Design review: a 68-residue minibinder against a DUF1876 domain-containing protein

The target was a DUF1876 domain-containing protein from Coralloluteibacterium, and the chain modelled may be one domain of it. The binder was a small helical protein of 68 residues. Both chains are numbered sequentially.

Target sequence: MTERFTRHETYEDYAITIRAHRAEADAAWELRVDIANPEGVRCMPAQRIANVEGASREDVAEVGLEQARILVYEFQKYGLEHQSRPPAED

Starting binder sequence: SLKNFSFRQKLFIMRFIRRVDPDLGLLFVQGLANGMSPSEASRIILKRLKKKHPDRYREIMRRLKKIQ

Folding the sequences together gives this model.
Amino acid sequence: MTERFTRHETYEDYAITIRAHRAEADAAWELRVDIANPEGVRCMPAQRIANVEGASREDVAEVGLEQARILVYEFQKYGLEHQSRPPAED
Amino acid sequence: SLKNFSFRQKLFIMRFIRRVDPDLGLLFVQGLANGMSPSEASRIILKRLKKKHPDRYREIMRRLKKIQ
Repeated sequence: MTERFTRHETYEDYAITIRAHRAEADAAWELRVDIANPEGVRCMPAQRIANVEGASREDVAEVGLEQARILVYEFQKYGLEHQSRPPAED
Repeated sequence: SLKNFSFRQKLFIMRFIRRVDPDLGLLFVQGLANGMSPSEASRIILKRLKKKHPDRYREIMRRLKKIQ
């Protein structure tokens, strides 16, 4: 039976949603990580992390949270326009 | 060196990199998104950390030995 959970967090005013699923109790998790800016606009397509092994849902969610926090840092430091433009094309 | 990192070690590496050099952390994230195994991504990021921040590399390697 597929097992699923969702975790919502706020980090630096960004809204992070982590959706996790696994096919069975001993399977690794697959995560989808959604990040929205403080205006509620999605920053990028949902990010996928495969093969997340964790003993608890809290541990598994923490992997997704750390990924999202790294991405939020990038958005704050360089802005979405910097992130979305290829630098070699200038 | 740890060839296969435990789950807690991998999470610690992510947290440490985010605090020390989040631009290196982006490489970790991109590796996972491209299907790289978490253990391979951890090894690659530690190699990059060793080159760029050798003092921090020594610190994280000491701390990883204490994590089960």

The structures and the outcomes below were all computed, not measured: the effect of each sequence change was read from how a structure prediction model judged the interface. Whether any of these designs binds in reality is unknown.

The binder sat mainly against a target helix running from about D59 to H82, with neighbouring contacts on the strand around Q47 to V52, the loop at E53 and G54, and Y11. That surface is mixed. V60, V63, I70 and L71 offer greasy patches, E62, E66 and E74 carry negative charge, R69 and K77 are positive, and Y73 and Y78 add aromatic rings. In the starting design, helix 1 of the binder placed F7, L11 and M14 near V63, while R15 and R18 formed salt bridges with the target's glutamates. Helix 2 brought P22 and D23 to Y73, L26 to E74, and V29 to Q67, I70 and L71. In what follows, "the reference" is always the best design so far, and each variant was built from it and compared with it.

Variant F7L, in helix 1, gave a predicted affinity gain, and it became the new reference. F7 had packed against the target's E53, G54, D59 and V63. L7 gave up the two loop residues, kept D59 and V63, and added V60, while the binder's L11 picked up contact with D59. The contacts shifted more than they grew, so they do not clearly explain the gain.

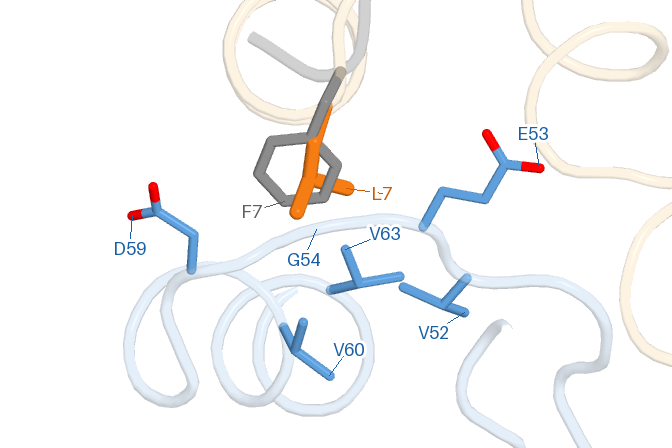
Close-up of F7L, with the old side chain in gray, the new one in orange and target residues including E53, G54, D59, V60 and V63 in blue. Only one of the repeated predictions is pictured each time, with dashes for its possible hydrogen bonds; the description keeps to bonds found in a majority of the models.

The likely effect of P22L, at the start of helix 2, was predicted binding neither stronger nor weaker, so the reference stayed as it was. Both P22 and L22 packed on the target's Y73. The neighbouring D23 lost its hydrogen bonds to Y73 and Y78 and its salt bridge with K77, yet the prediction did not suffer. One nonpolar side chain had replaced another against the same ring, which may be why so little changed.

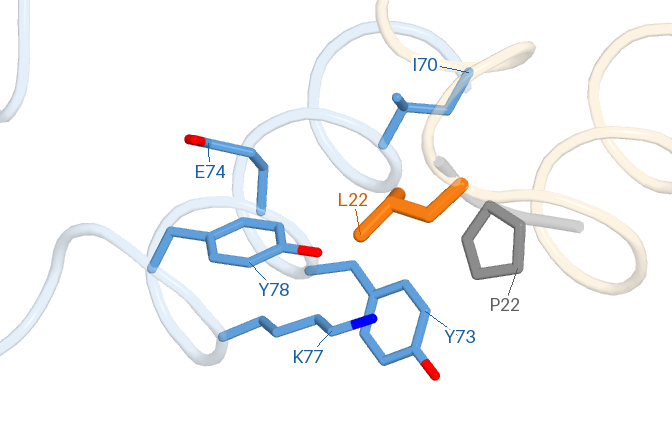
Close-up of P22L beside target residues I70, Y73, E74, K77 and Y78.

So here's the deal with the M14Y variant: it was predicted to bind the target far worse, and the reference was kept. M14, midway along helix 1, had packed on the target's V63, E66 and Q67. With tyrosine there, the model no longer settled on a reliable placement, so there are no new contacts to read. A bulky, rigid ring was probably a poor substitute for a slim, flexible side chain in that spot.

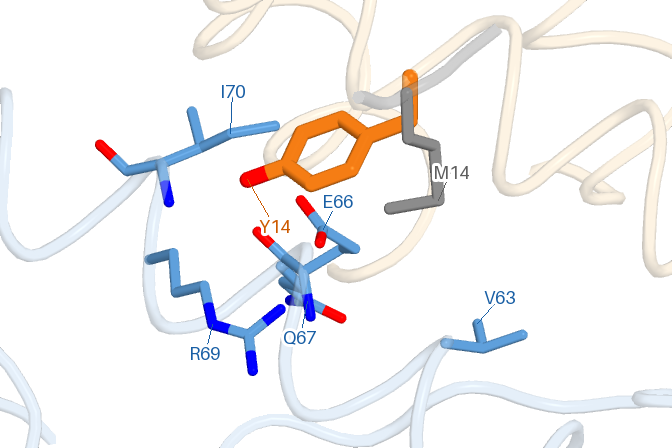
Close-up of M14Y, laid onto the earlier design's pose, with target residues V63, E66, Q67, R69 and I70.

In silico, the affinity of the variant carrying R8Q and R15T fell far below that of the reference, which stood. Both positions are in helix 1. R8 had formed a salt bridge with the target's D59, and R15 had done the same with E62 and E66, despite sitting close to the like-charged R69. Neither glutamine nor threonine carries a charge, so losing those attractions is a plausible cause. The pair was changed together, so the damage cannot be divided between them.

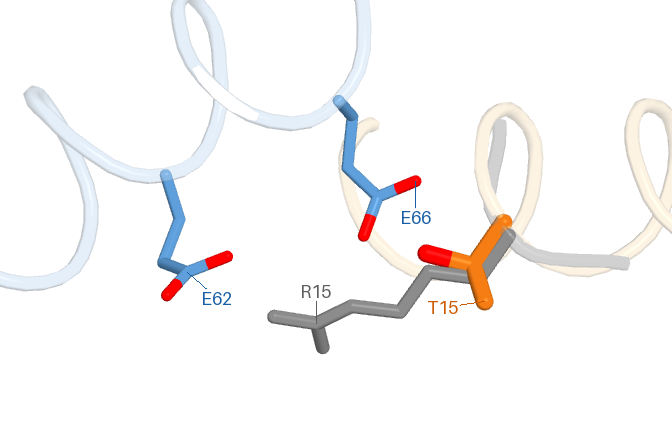
Close-up of R15T, laid onto the earlier design's pose, with target residues E62 and E66.

In the V29M variant, the predicted bond with the target was far weaker than in the reference, which was retained. V29, in helix 2, had packed on the target's Q67, I70 and L71. The complex with M29 was too uncertain to show what replaced those contacts. Methionine is nonpolar too, so greasiness alone was not enough; its greater length may not have suited the space valine filled.

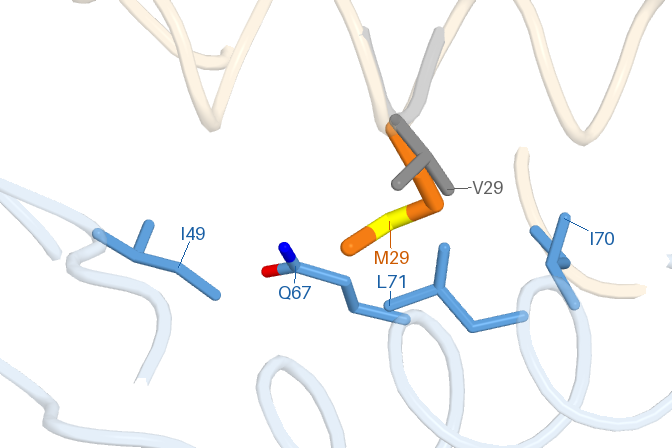
Close-up of V29M, laid onto the earlier design's pose, with target residues I49, Q67, I70 and L71.

Variant R15K, L26H and A33E together gave a large predicted affinity loss, and the reference did not change. R15 had paired with the target's E62 and E66, a role lysine's positive charge could in principle fill. L26, in helix 2, had packed on I70 and E74, and A33, further along that helix, had only grazed Q47 and R48. The model gave no dependable pose for the new side chains. Polar histidine in place of greasy leucine is one possible cause, but this combination alone could not single it out.

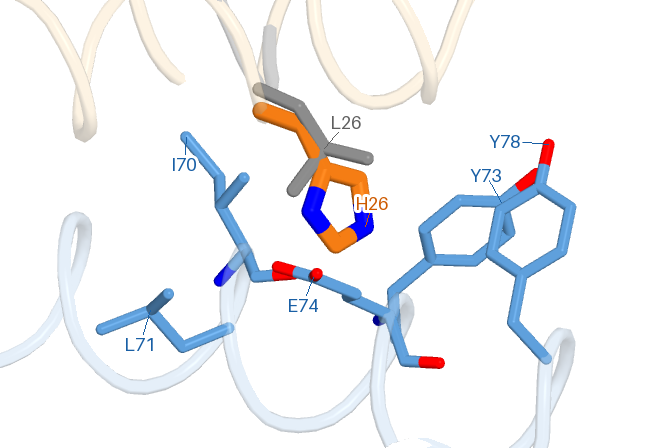
Close-up of L26H, laid onto the earlier design's pose, with target residues I70, L71, Y73, E74 and Y78.

The likely effect of R8F, in helix 1, was that predicted binding became much weaker, and the reference was left alone. R8 had both packed on the target's D59 and formed a salt bridge with it. Phenylalanine cannot form that salt bridge, which probably contributed to the drop. The modelled complex was too unsure to say where F8 went instead.

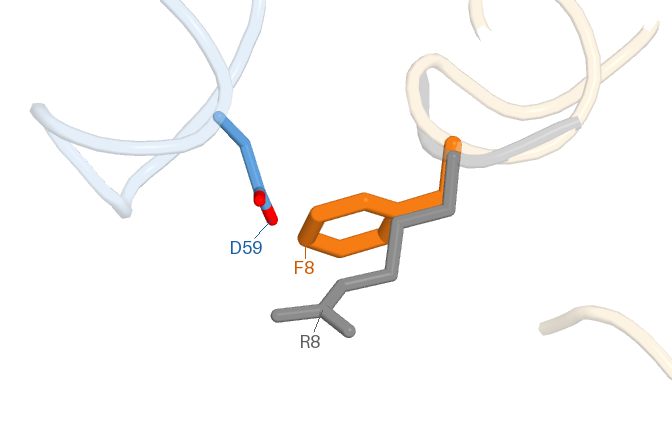
Close-up of R8F, laid onto the earlier design's pose, with target residue D59.

So here's the deal with the P38F variant: it was predicted to bind the target worse, so the reference held. P38, in helix 3, had packed on the target's I49. No trustworthy contact could be read for F38. The new side chain is nonpolar like the old one but much larger, so crowding is a reasonable guess, though the contacts do not confirm it.

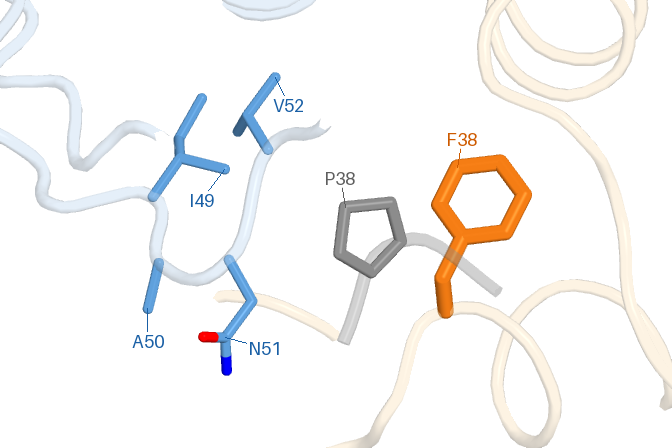
Close-up of P38F with target residues I49, A50, N51 and V52.

In silico, the affinity of the variant with L7Y, R15S and L26G declined steeply relative to the reference, which was not replaced. L7 had packed on the target's D59, V60 and V63, R15 had paired with E62 and E66, and L26 had packed on I70 and E74. The substitutions introduced a polar hydroxyl at 7, removed a charge at 15 and left almost no side chain at 26. Any of these could have hurt, and nothing here separates them.

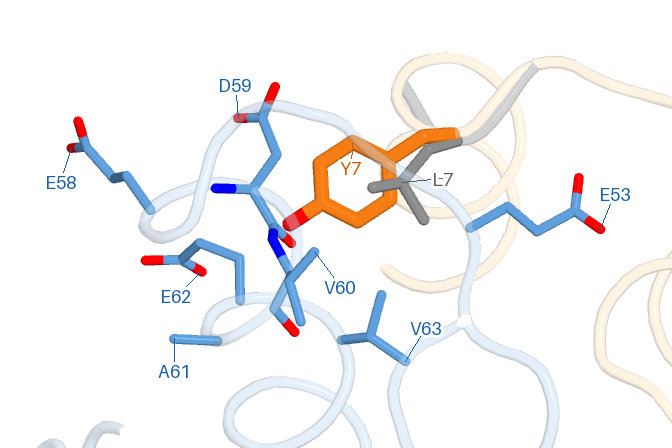
Close-up of L7Y, laid onto the earlier design's pose, with target residues including D59, V60, E62 and V63.

In the variant combining L7A, P22G and V29T, the predicted bond with the target was far weaker than in the reference, which remained in place. All three residues had made nonpolar contact: L7 with D59, V60 and V63, P22 with Y73, and V29 with Q67, I70 and L71. Alanine and glycine are smaller than what they replaced, and threonine is more polar than valine. A general loss of greasy surface fits the result, but the share of each substitution is unknown.

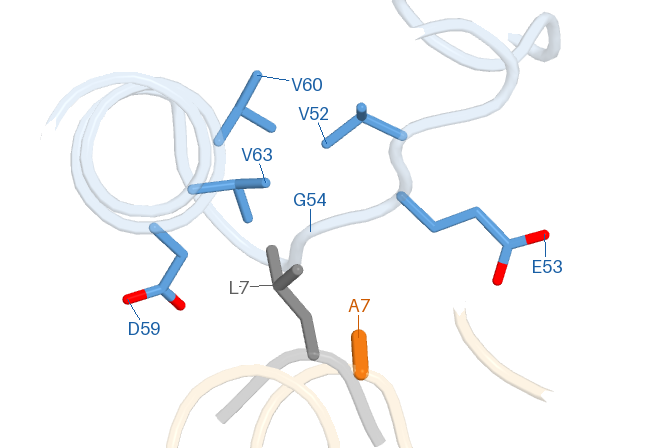
Close-up of L7A with target residues V52, E53, G54, D59, V60 and V63.

Variant L26V with L32V gave a large predicted affinity loss, and the reference was unchanged. Both positions lie in helix 2. L26 had packed on the target's I70 and E74, and L32 on I49. Each substitution kept a greasy side chain but shortened it, so lost reach is a possible explanation. No confident contacts remained to test that idea, and the two changes came together.

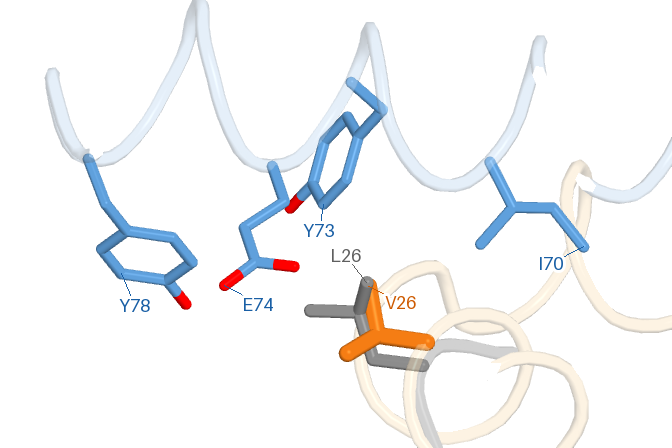
Close-up of L26V, laid onto the earlier design's pose, with target residues I70, Y73, E74 and Y78.

The likely effect of R15K, tried alone, was that predicted binding became stronger, and K15 was carried into the new reference. R15 had formed salt bridges with the target's E62 and E66 and packed on E66. K15 kept both salt bridges and packed on both glutamates, while still sitting near the like-charged R69. Retaining the positive charge suits this acidic patch, though the small change in contacts barely accounts for the gain. It also sheds light on the earlier trio: since R15K was predicted to help by itself, the loss there presumably came from L26H, A33E or both.

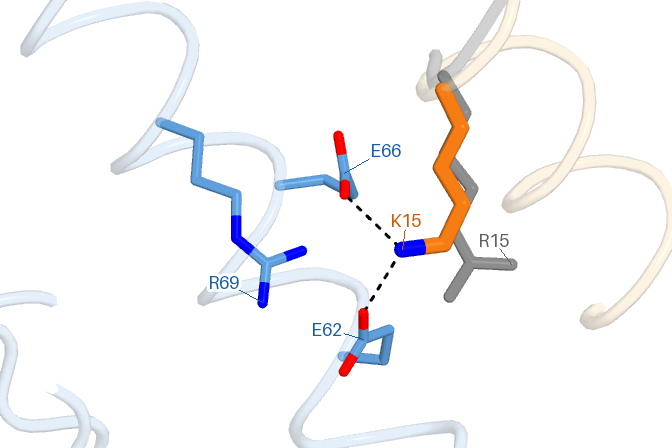
Close-up of R15K with target residues E62, E66 and R69.

So here's the deal with the K15N variant: it was predicted to bind the target far worse, and K15 stayed in the reference. K15 had formed salt bridges with the target's E62 and E66. Asparagine is polar but uncharged, so it could not maintain them, and the model lost confidence in the side chain's placement. As a single substitution, this was a clean test of position 15, and it points to the positive charge as the feature that matters.

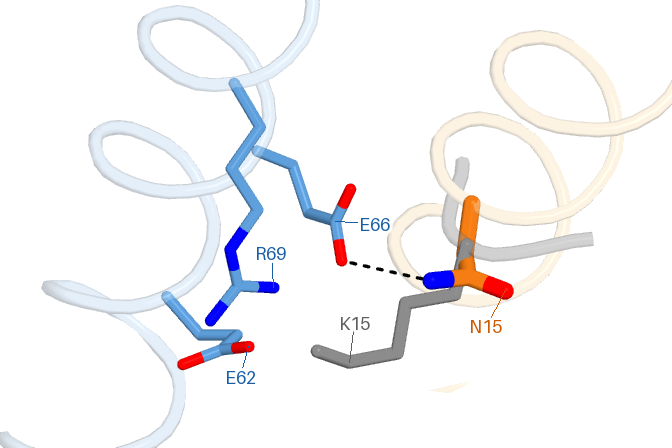
Close-up of K15N with target residues E62, E66 and R69.

In silico, the affinity of the variant with L7A, R18T and L26M dropped far below that of the reference, which was kept. L7 had packed on the target's D59, V60 and V63. R18, in helix 1, had hydrogen-bonded to Y11, formed a salt bridge with E66 and packed on R69 and I70. L26 had touched I70, Y73 and E74. Threonine cannot supply the charge that R18 offered E66, a likely contributor, but the trio gives no way to weigh the three changes.

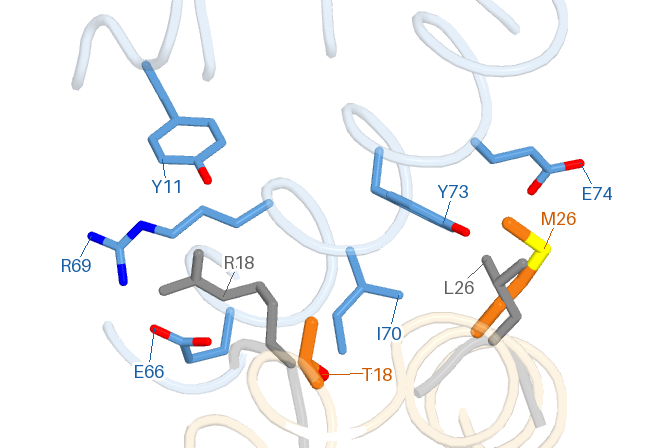
Close-up of R18T and L26M, laid onto the earlier design's pose, with target residues Y11, E66, R69, I70, Y73 and E74.

In the variant with L26I and Q30R, both in helix 2, the predicted bond with the target was stronger than in the reference, so both substitutions were adopted. I26 kept its packing on the target's Y73 and E74, and exchanged I70 for Y78. Q30 had made no steady contact, whereas the side chain of R30 formed a salt bridge with E74, hydrogen bonds to H82 and to the backbone of H82 and R85, and packing on P87. D23 also packed on Y78. The new charge pairing with E74 is an attractive explanation, but the two substitutions were not tested apart.

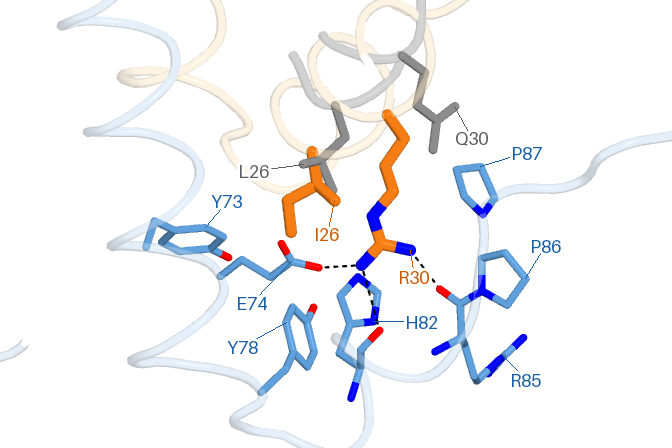
Close-up of L26I and Q30R with target residues including Y73, E74, Y78, H82 and R85.

Variant K3E, L7F and P38L gave a predicted affinity gain, and all three substitutions entered the reference. Position 3, in a loop, touched nothing steadily before or after. F7 packed on the target's V52, E53, G54, D59 and V63, giving up V60 but regaining the loop. L38, in helix 3, packed on V63, where P38 had lately made no steady contact. Against that, L11 lost D59 and K15 lost its packing on E62. Added nonpolar contact around V63 may have helped, but no single substitution can claim the gain. Phenylalanine at 7 had earlier given way to leucine with a predicted benefit, so the preference there seems to depend on the surrounding sequence.

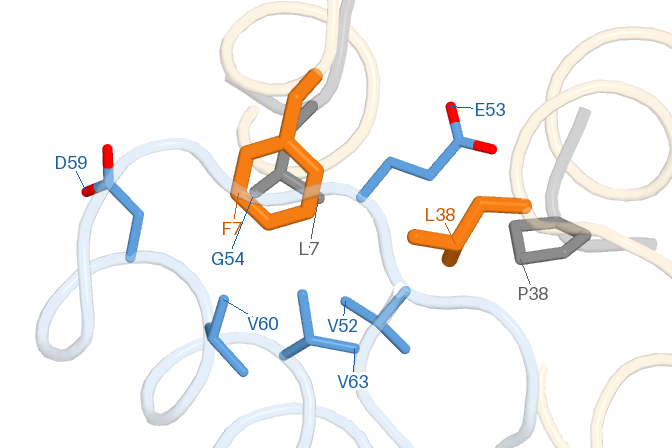
Close-up of L7F and P38L with target residues V52, E53, G54, D59, V60 and V63.

The likely effect of R18F, V29Y and A33H together was that predicted binding became much weaker, and the reference was not updated. F18 packed on the target's I70 and Y73 but lost R18's hydrogen bond to Y11 and salt bridge with E66. Y29 kept the contacts with Q67, I70 and L71 and added a hydrogen bond to Q47, while H33 made only fleeting contact with Q47. Elsewhere, K15 lost its salt bridge with E66, M14 traded V63 for Q67, and D23 lost its hydrogen bond to Y73. Weakened charge pairing at E66 is a likely part of the story, though three substitutions were in play.

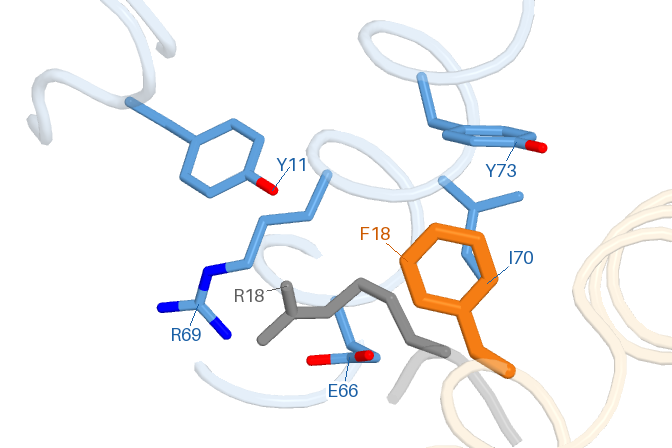
Close-up of R18F with target residues Y11, E66, R69, I70 and Y73.

So here's the deal with the L32I variant: it was predicted to bind the target about the same, so L32 stayed in the reference. L32, in helix 2, had packed on the target's I49; I32 did so too and also reached Q67. K15 regained packing on E62, and the backbone of V29 hydrogen-bonded to Q67. Isoleucine and leucine are similar in size and greasiness, which fits the parity. The extra contacts brought no predicted benefit.

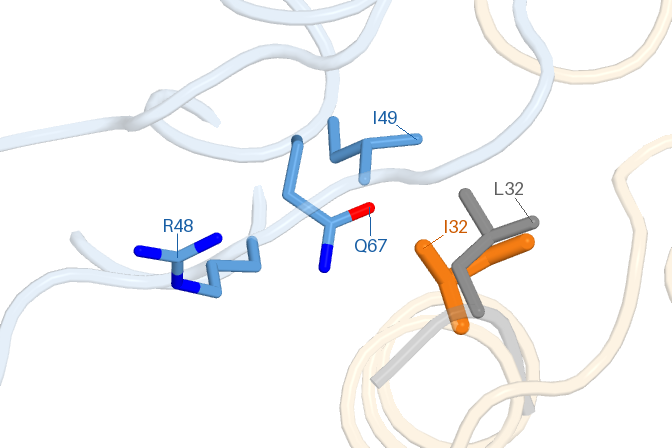
Close-up of L32I with target residues R48, I49 and Q67.

In silico, the affinity of the variant with F7I, L11Q and V29Q declined severely relative to the reference, which was left intact. F7 had packed on the target's V52, E53, G54, D59 and V63, L11 on E62 and V63, and V29 on Q67, I70 and L71. Two of the substitutions put polar glutamine where greasy side chains had met the target, a probable source of trouble. With no reliable pose and three changes at once, the contribution of each stayed open.

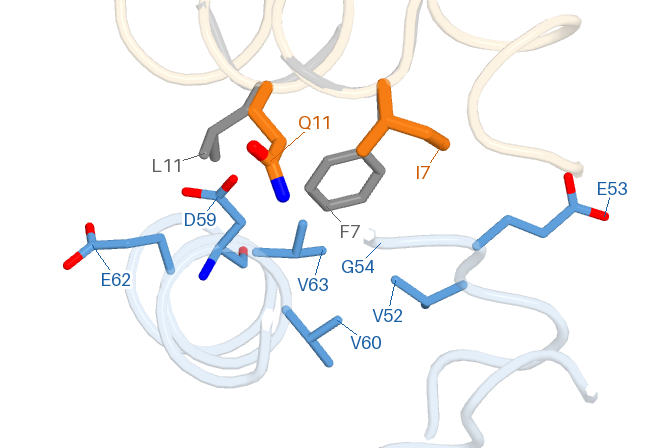
Close-up of F7I and L11Q, laid onto the earlier design's pose, with target residues including V52, D59, V60, E62 and V63.

The best design overall was therefore the one that combined K3E, R15K, L26I, Q30R and P38L with the original F7. Its predicted affinity was far better than that of the starting design, and its modelled interface was confident.

Final binder sequence: SLENFSFRQKLFIMKFIRRVDPDLGILFVRGLANGMSLSEASRIILKRLKKKHPDRYREIMRRLKKIQ

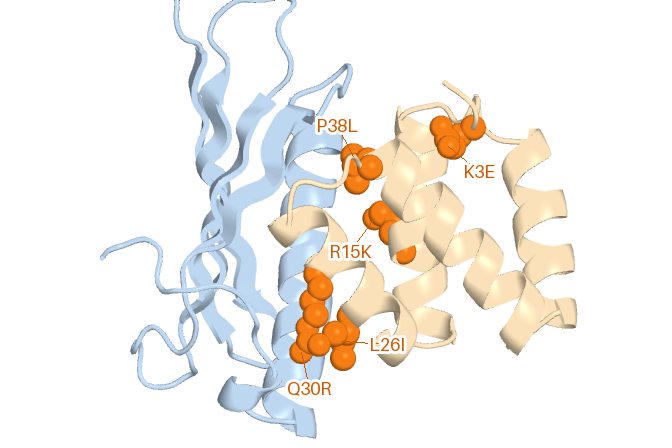
The whole final complex, with the target in pale blue, the binder in pale orange and the side chains that differ from the start shown as orange spheres.

For this target, the predictions favored a binder that pairs positive charge with the acidic residues of the D59 to H82 helix and lays fitted, nonpolar side chains between them. Position 15 gave the clearest lesson: in the predictions, lysine beat arginine, and uncharged asparagine was far worse, in line with a need to answer E62 and E66. Arginine at 18 served E66 and Y11, and both variants that replaced it lost heavily, though always with other changes. R8 also looked worth keeping, since R8F alone was costly, even though R8 was not among the final design's confident contacts. R30, facing E74, arrived in a favorable pair and is promising rather than proven.

The nonpolar positions called for fit as well as greasiness. Position 7 accepted leucine or phenylalanine in different backgrounds, while tyrosine, alanine and isoleucine appeared only in losing combinations. M14 and V29 are best left alone, given the large predicted losses from M14Y and V29M. L11 is a sensible position to keep nonpolar, though L11Q was never tested by itself. At 26, leucine and isoleucine both featured in favorable designs, whereas histidine, glycine, valine and methionine came only in losing groups. Position 32 tolerated leucine or isoleucine, and 22 tolerated proline or leucine. At 38, phenylalanine was worse than proline, while leucine belonged to a gaining trio. The predictions therefore advise against removing positive charge near E62 and E66, placing polar groups against V63, I70 and L71, or assuming that a larger greasy side chain, or a longer list of contacts, will improve the predicted affinity.